The target is a 3-hydroxyacyl-ACP dehydratase from Flavobacteriales, or possibly one domain of it. The site lies along one of its strands and takes in a neighboring helix and loops.

Target sequence: MKNSRSFYQSRGITKTESGIEAELLFDAGHDLYRGHFPNNPITPGVCLIQSLNDLIEGEYQGKQIAEIRKCKFTAIHNPNEVPVVTAKLKVVELEYGIRVSGDVSDSNQTFLKYQATFK

Starting 69-residue minibinder: GERVEVEVRRDGDFLVADVRYGGQPVELEAPIAMASRYQTREVFRALAKEPLSEEALEEILRRVEEVLQ

Predicted structure:
Amino acid sequence: MKNSRSFYQSRGITKTESGIEAELLFDAGHDLYRGHFPNNPITPGVCLIQSLNDLIEGEYQGKQIAEIRKCKFTAIHNPNEVPVVTAKLKVVELEYGIRVSGDVSDSNQTFLKYQATFK
Amino acid sequence: GERVEVEVRRDGDFLVADVRYGGQPVELEAPIAMASRYQTREVFRALAKEPLSEEALEEILRRVEEVLQ
């Protein structure tokens, strides 16, 4: 278990000079999907956002989310159809923080395009 | 900031929003199928640098609902 959230797990976290890549495994059996939506599970957008914020804050110790500048949900994520997605985040260091940009995708489509700053 | 400026439009099957929280621009886009009141409230709370008032959230919701009608 790589974080305190119960709806997903991260694995295969690779941190390089240019950023982070990780797999995110969403639990289609999680209670949140019972109400969102019966027989048609859709990962809430905030859950995707939180998974990326967690990933960055866990790998860049001392940095906390400051601003989200772009949040584009480009496809609906159904964890029964796509239980594993890849987060690919480019990280640029600034004088007093970091700027992060990237996406959450699988081999077929992108689910979220994201840009944020952490300080 | 409690001042929220919102420009929301429909682009095919997508909701597109440009939101400013005291002058800080945020680009938001989502499939209309994700634009429930619950999703909208929680996404805007997550995007806000500072906590949004209920008044600001309800204003955002009204603008989104106008676009979706």

At the start, the binder's third strand paired with the target's backbone at Arg69, Cys71 and Phe73, while its first helix lay against the target's His36, Gly45, Val46 and Ile68. All structures and binding effects here were computed, not measured, and may be mistaken. Each variant was compared with its parent, the best design up to that point.

## Variant 1: loop and helix

With M34F and L47Y, predicted recognition of the target deteriorated sharply. In the parent, the binder's Met34 rested on target Phe73 and Ile76, and its Leu47 on target Ile68 and Cys71. The variant could not be placed reliably. Rigid rings may have crowded these spots, though neither replacement was tested alone.

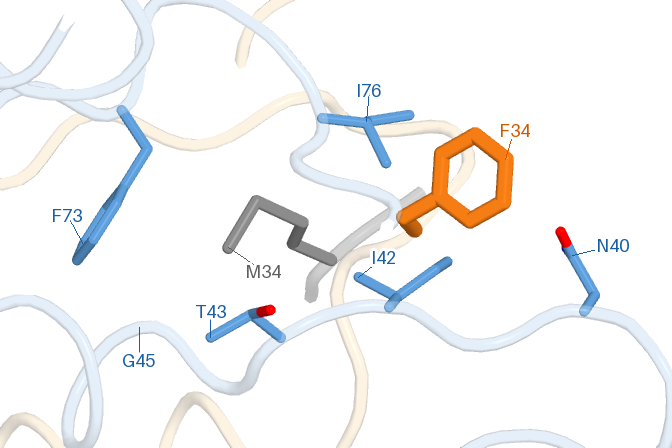
M34F near target Ile42, Phe73 and Ile76, with the old side chain gray, the new one orange and target residues blue. Here and below, any dashes link polar atoms that lie close in one sampled model; the text follows the consensus of the predictions, so the two can differ.

## Variant 2: the strand proline

When P25A was introduced, predicted binding improved greatly, and this became the parent. The binder's Pro25 had only grazed target Arg69, and alanine grazed Glu67 and Arg69. The neighboring binder Gln24, however, gained a hydrogen bond to the backbone of target Ile68. Removing proline's ring probably let the strand settle against the target, outweighing a few lost helix contacts.

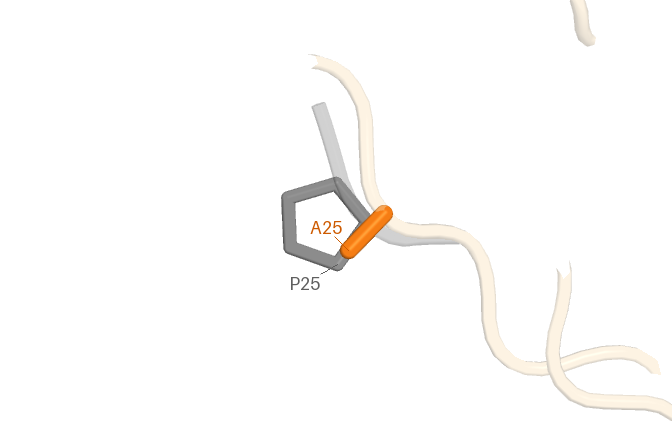
P25A, with no target residue near enough to be drawn.

## Variant 3: strand and helix

The binder with Q24S, L28F, E29S and L47A was a weaker predicted hit than the parent. Ser24 lost the hydrogen bond to target Ile68, and Ser29 kept its backbone pairing but left target Lys72. Phe28 and Ala47 both gave up target Cys71. Thinner side-chain coverage may have outweighed Ala47's new backbone bond to Ile68.

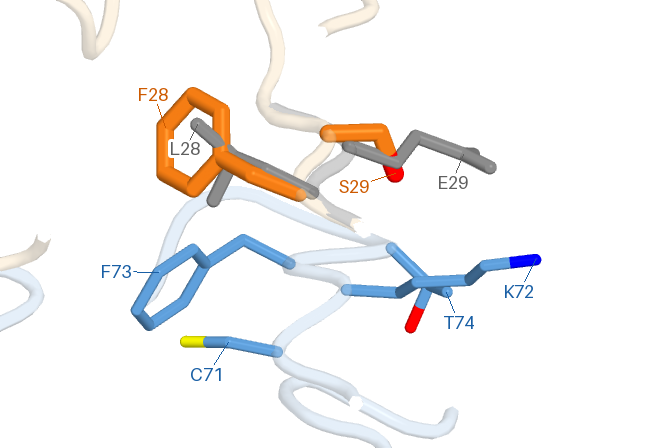
E29S and L28F beside target Cys71, Lys72 and Phe73.

## Variant 4: the loop lysine

According to the model, K49Q greatly decreased binding. The binder's Lys49 had lain against target Glu67, whereas glutamine moved to Ala66, and binder Gln24 lost its bond to Ile68. A positive charge near the acidic Glu67 may have helped hold this end of the interface.

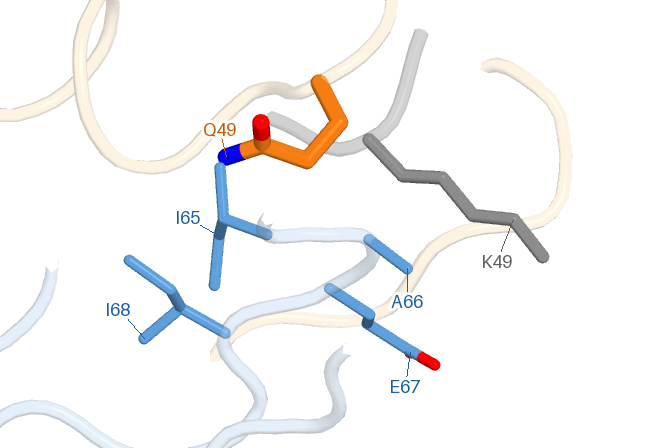
K49Q near target Ala66, Glu67 and Ile68.

## Variant 5: the strand glutamates

Swapping in E27T and E29D left a far weaker predicted binder, with no dependable placement. Both glutamates had paired with the target's backbone. Glu27 had also formed a salt bridge with target Lys72, while Glu29 lay against that lysine. The shorter side chains may have failed to reach it, and aspartate generally suits strands poorly.

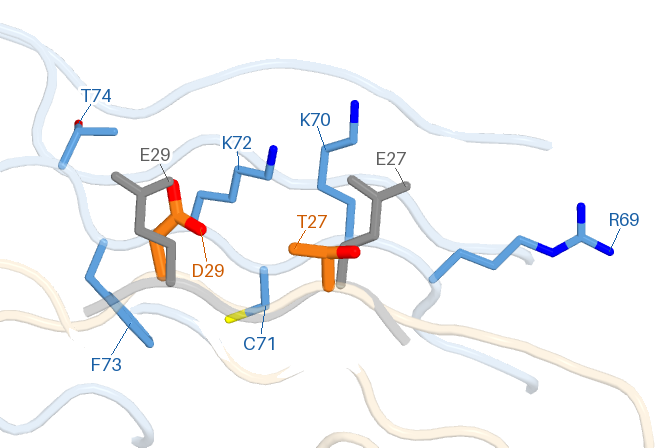
E27T and E29D, overlaid on the parent's pose, along target Arg69 to Thr74.

## Variant 6: the helix valine

The predicted effect of V43D on target engagement was a large reduction. The binder's Val43 had sat against target Gly45, and with aspartate no convincing complex emerged. Burying a charge on this largely nonpolar surface was probably costly.

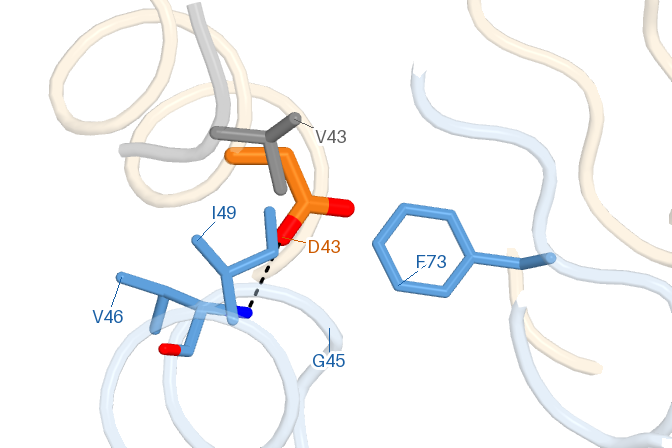
V43D near target Gly45, Val46, Ile49 and Phe73.

## Variant 7: strand and helix

With E29T, A30F, Y38R and Q39E, predicted recognition improved, and the variant became the parent. Thr29, a good strand former, preserved the backbone pairing and the contact with target Lys72. Phe30 offered target Phe73 a larger surface than alanine had. Where Gln39 had simply touched target His36, Glu39 hydrogen-bonded to it and to the Gly45 backbone, and met Pro44. Position 38 had no lasting contact before or after. The gain could not be assigned to any one replacement.

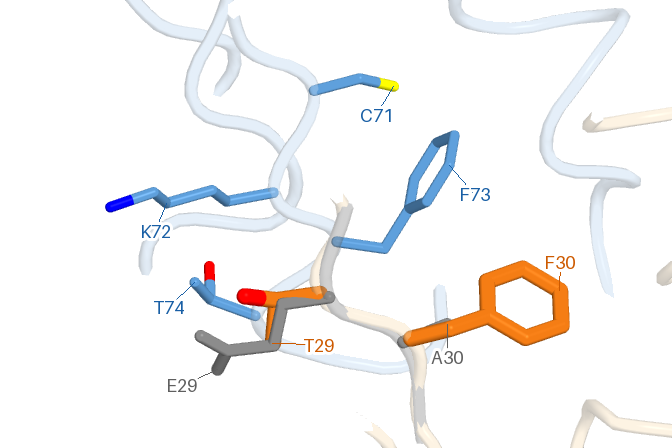
E29T and A30F beside target Cys71, Lys72 and Phe73.

## Variant 8: strand and helix

When Q24E, A25V, T29V and A46F were introduced, predicted binding weakened greatly. Glu24 gained a salt bridge with target Arg69, but lost the Ile68 bond and brought a like charge close to Glu67. Val25 made little contact, and Val29 behaved like threonine. Phe46 spread from target Val46 onto Ile49, Gln50 and Ile68. Charge repulsion or crowding may have outweighed that extra contact.

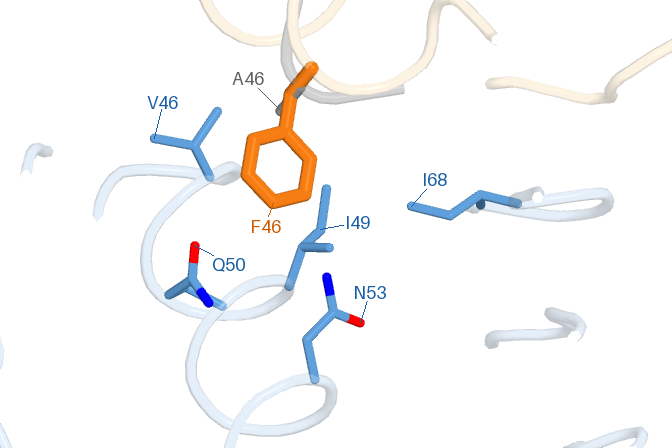
A46F among target Val46, Ile49, Gln50 and Ile68.

## Variant 9: strand and helix

The binder with E27D, L28V, P31Q and E39R was a weaker predicted hit. The shorter Asp27 lost the salt bridge to target Lys72, and Val28 no longer reached Cys71. Gln31 added a backbone bond to target Phe73 but gave up proline's packing on Phe73 and Ile76. Arg39 lost the bonds to target His36 and Gly45. Again, extra backbone pairing apparently failed to offset side-chain losses.

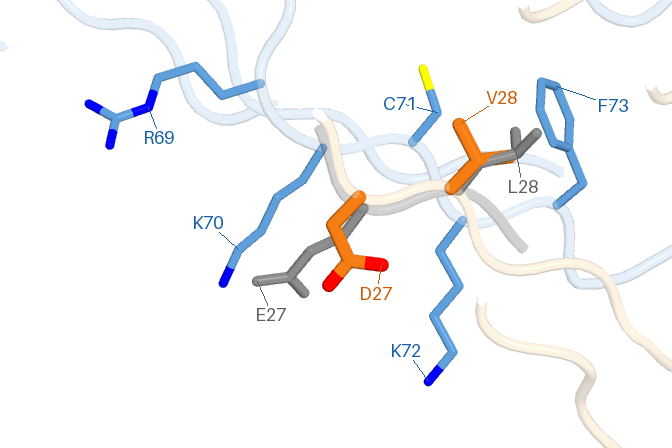
E27D and L28V along target Arg69 to Phe73.

## Variant 10: positions 24 and 46

According to the model, Q24A with A46K decreased binding. The binder's Lys46 reached beyond target Val46 to Ile49 and hydrogen-bonded to Gln50, but Ala24 could not keep the Ile68 bond. That loss, or the charge beside nonpolar residues, may explain the decline.

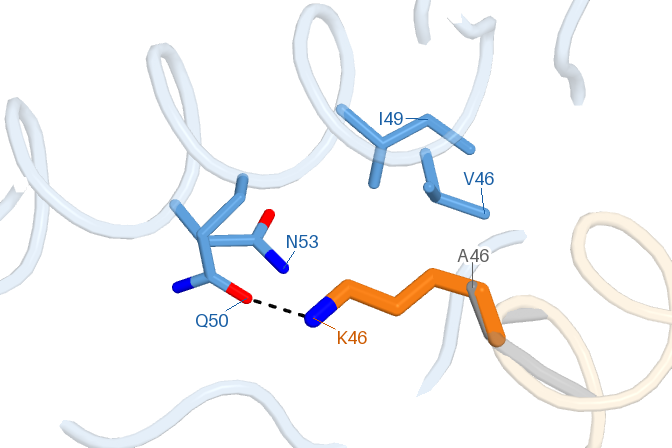
A46K near target Val46, Ile49 and Gln50.

## Variant 11: positions 28 and 39

Swapping in L28M and E39T left a far weaker predicted binder. Met28 only brushed target Cys71 and Phe73, where leucine had fitted closely. Thr39, probably too short, lost the hydrogen bonds to target His36 and Gly45. The binder's Gln24 also released Ile68.

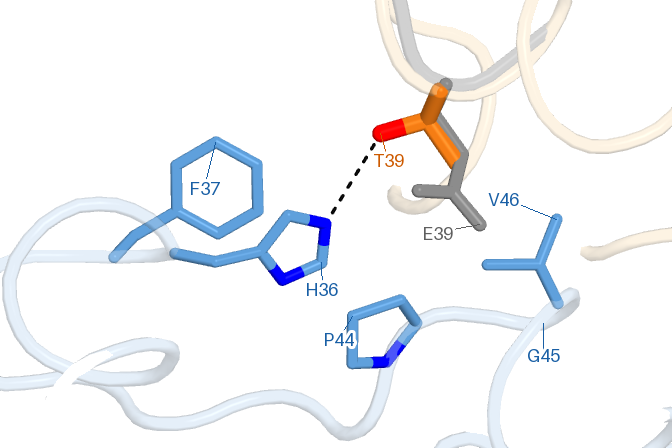
E39T near target His36, Pro44 and Gly45.

## Variant 12: positions 30 and 42

The predicted effect of F30M and E42S on engagement was an improvement, making this the parent. Met30 stayed on target Phe73, and Ser42, like the glutamate, scarcely met target Val46. The binder's Met34 and Val43 both closed onto Phe73, although Met34 left Ile42 and Ile76. Flexible methionine may have allowed a snugger fit around the ring, but it was not tested separately.

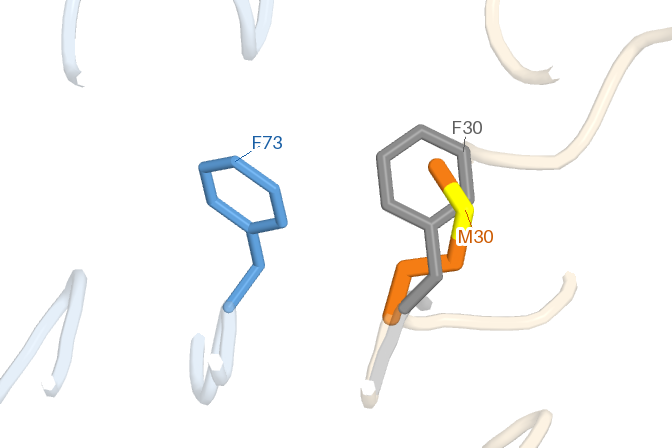
F30M beside target Phe73.

## Variant 13: two helix positions

With R41E and V43D, predicted recognition deteriorated sharply. The binder's Val43 had packed against target Gly45 and Phe73, whereas aspartate made only glancing contact. Position 41 had no persistent target contact with either side chain.

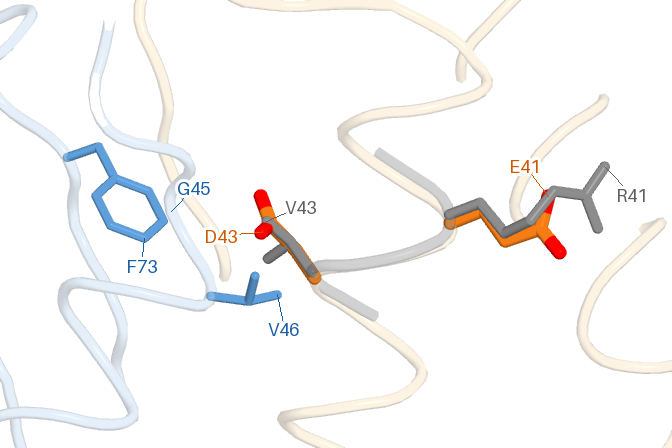
V43D and R41E, with target Gly45, Val46 and Phe73.

## Variant 14: position 43 alone

When V43D alone was introduced into this parent, predicted binding weakened. Aspartate again lost the close fit to target Gly45 and Phe73, and binder Met34 shifted from Phe73 to Ile76. The milder decline suggested that R41E had added harm in the previous variant, for reasons the contacts did not reveal.

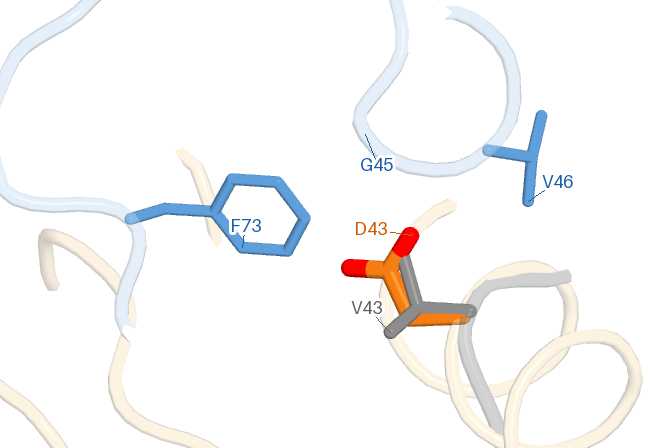
V43D near target Gly45, Val46 and Phe73.

## Variant 15: away from the interface

The binder with R3P and A17I was a weaker predicted hit. Neither position held a target contact before or after, yet binder Gln24, Val26 and Ala46 lost contacts with target Ile68, Arg69 and Val46, respectively. A disturbance of the binder's own fold may have spread to the interface.

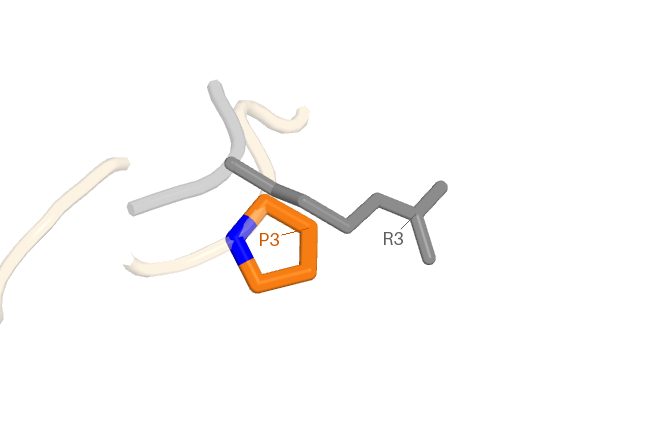
R3P, with no target residue close enough to show.

## Variant 16: helix and loop

According to the model, A46V with K49Q decreased binding. The binder's Val46 added a contact with target Ile49, and Gln49 settled on Ala66, which lysine had only skimmed along with Glu67. As with K49Q alone, binder Gln24 lost its Ile68 bond, and here Val26 also left target Arg69. The lysine may thus have mattered despite its light contact.

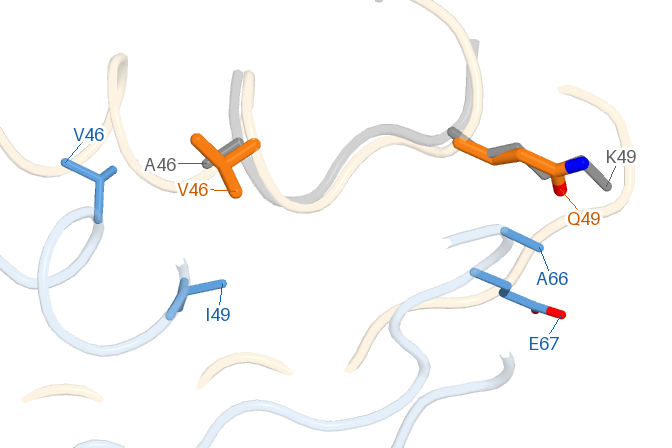
A46V and K49Q near target Val46, Ile49, Ala66 and Glu67.

## Variant 17: strand and loop

Swapping in A25L, V26L, L28R and K49S left a far weaker predicted binder that found no reliable position. Arg28 put a charge where leucine had covered target Cys71 and Phe73, a plausible cause. The variant also enlarged two residues near target Arg69 and removed the lysine near Glu67, so the cause remained unresolved.

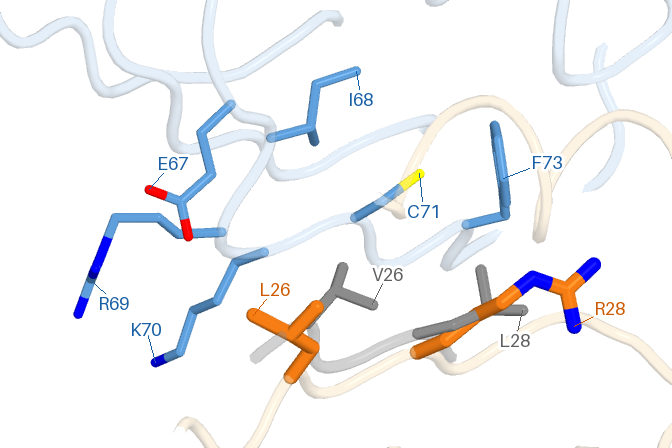
L28R and V26L along target Glu67 to Phe73.

## The resulting design

The best design was variant 12, carrying P25A, E29T, A30M, Y38R, Q39E and E42S relative to the start. Its predicted binding was far better than the starting design's, and its interface was modelled with confidence.

Final sequence: GERVEVEVRRDGDFLVADVRYGGQAVELTMPIAMASRRETRSVFRALAKEPLSEEALEEILRRVEEVLQ

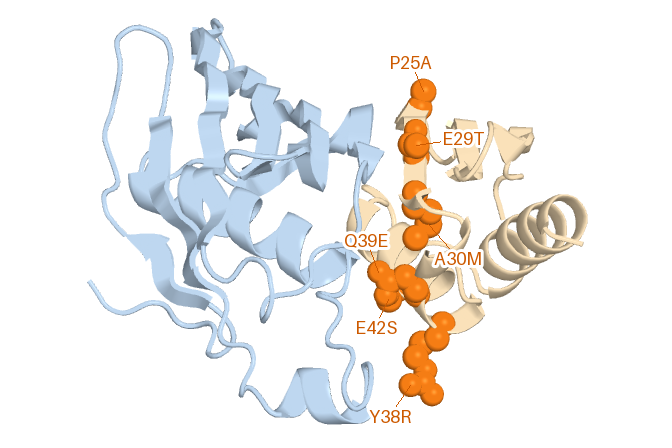
The final complex, with the target pale blue, the binder pale orange and side chains that differ from the start as orange spheres.

## What the target wants

The predictions favored a binder strand paired through positions 27 and 29 with the backbone of target Arg69, Cys71 and Phe73. Glu27 supplied the reach for a salt bridge to target Lys72, and threonine served at 29. Alanine in place of proline at 25 gave the one isolated gain, accompanied by binder Gln24's bond to the Ile68 backbone.

Around target Phe73, they favored nonpolar side chains: the binder's Leu28, Met30, Pro31, Met34 and Val43, with Leu47 covering target Ile49, Ile68 and Cys71. At the margins, they favored binder Glu39, long enough to bond to the Gly45 backbone, and Lys49 near target Glu67.

The clearest replacements to avoid were V43D and K49Q, each unfavorable alone. Evidence from combined replacements also argued, less firmly, against shortening positions 24, 27 or 39, replacing Leu28 or Leu47, and enlarging Ala46, even where the change added contacts.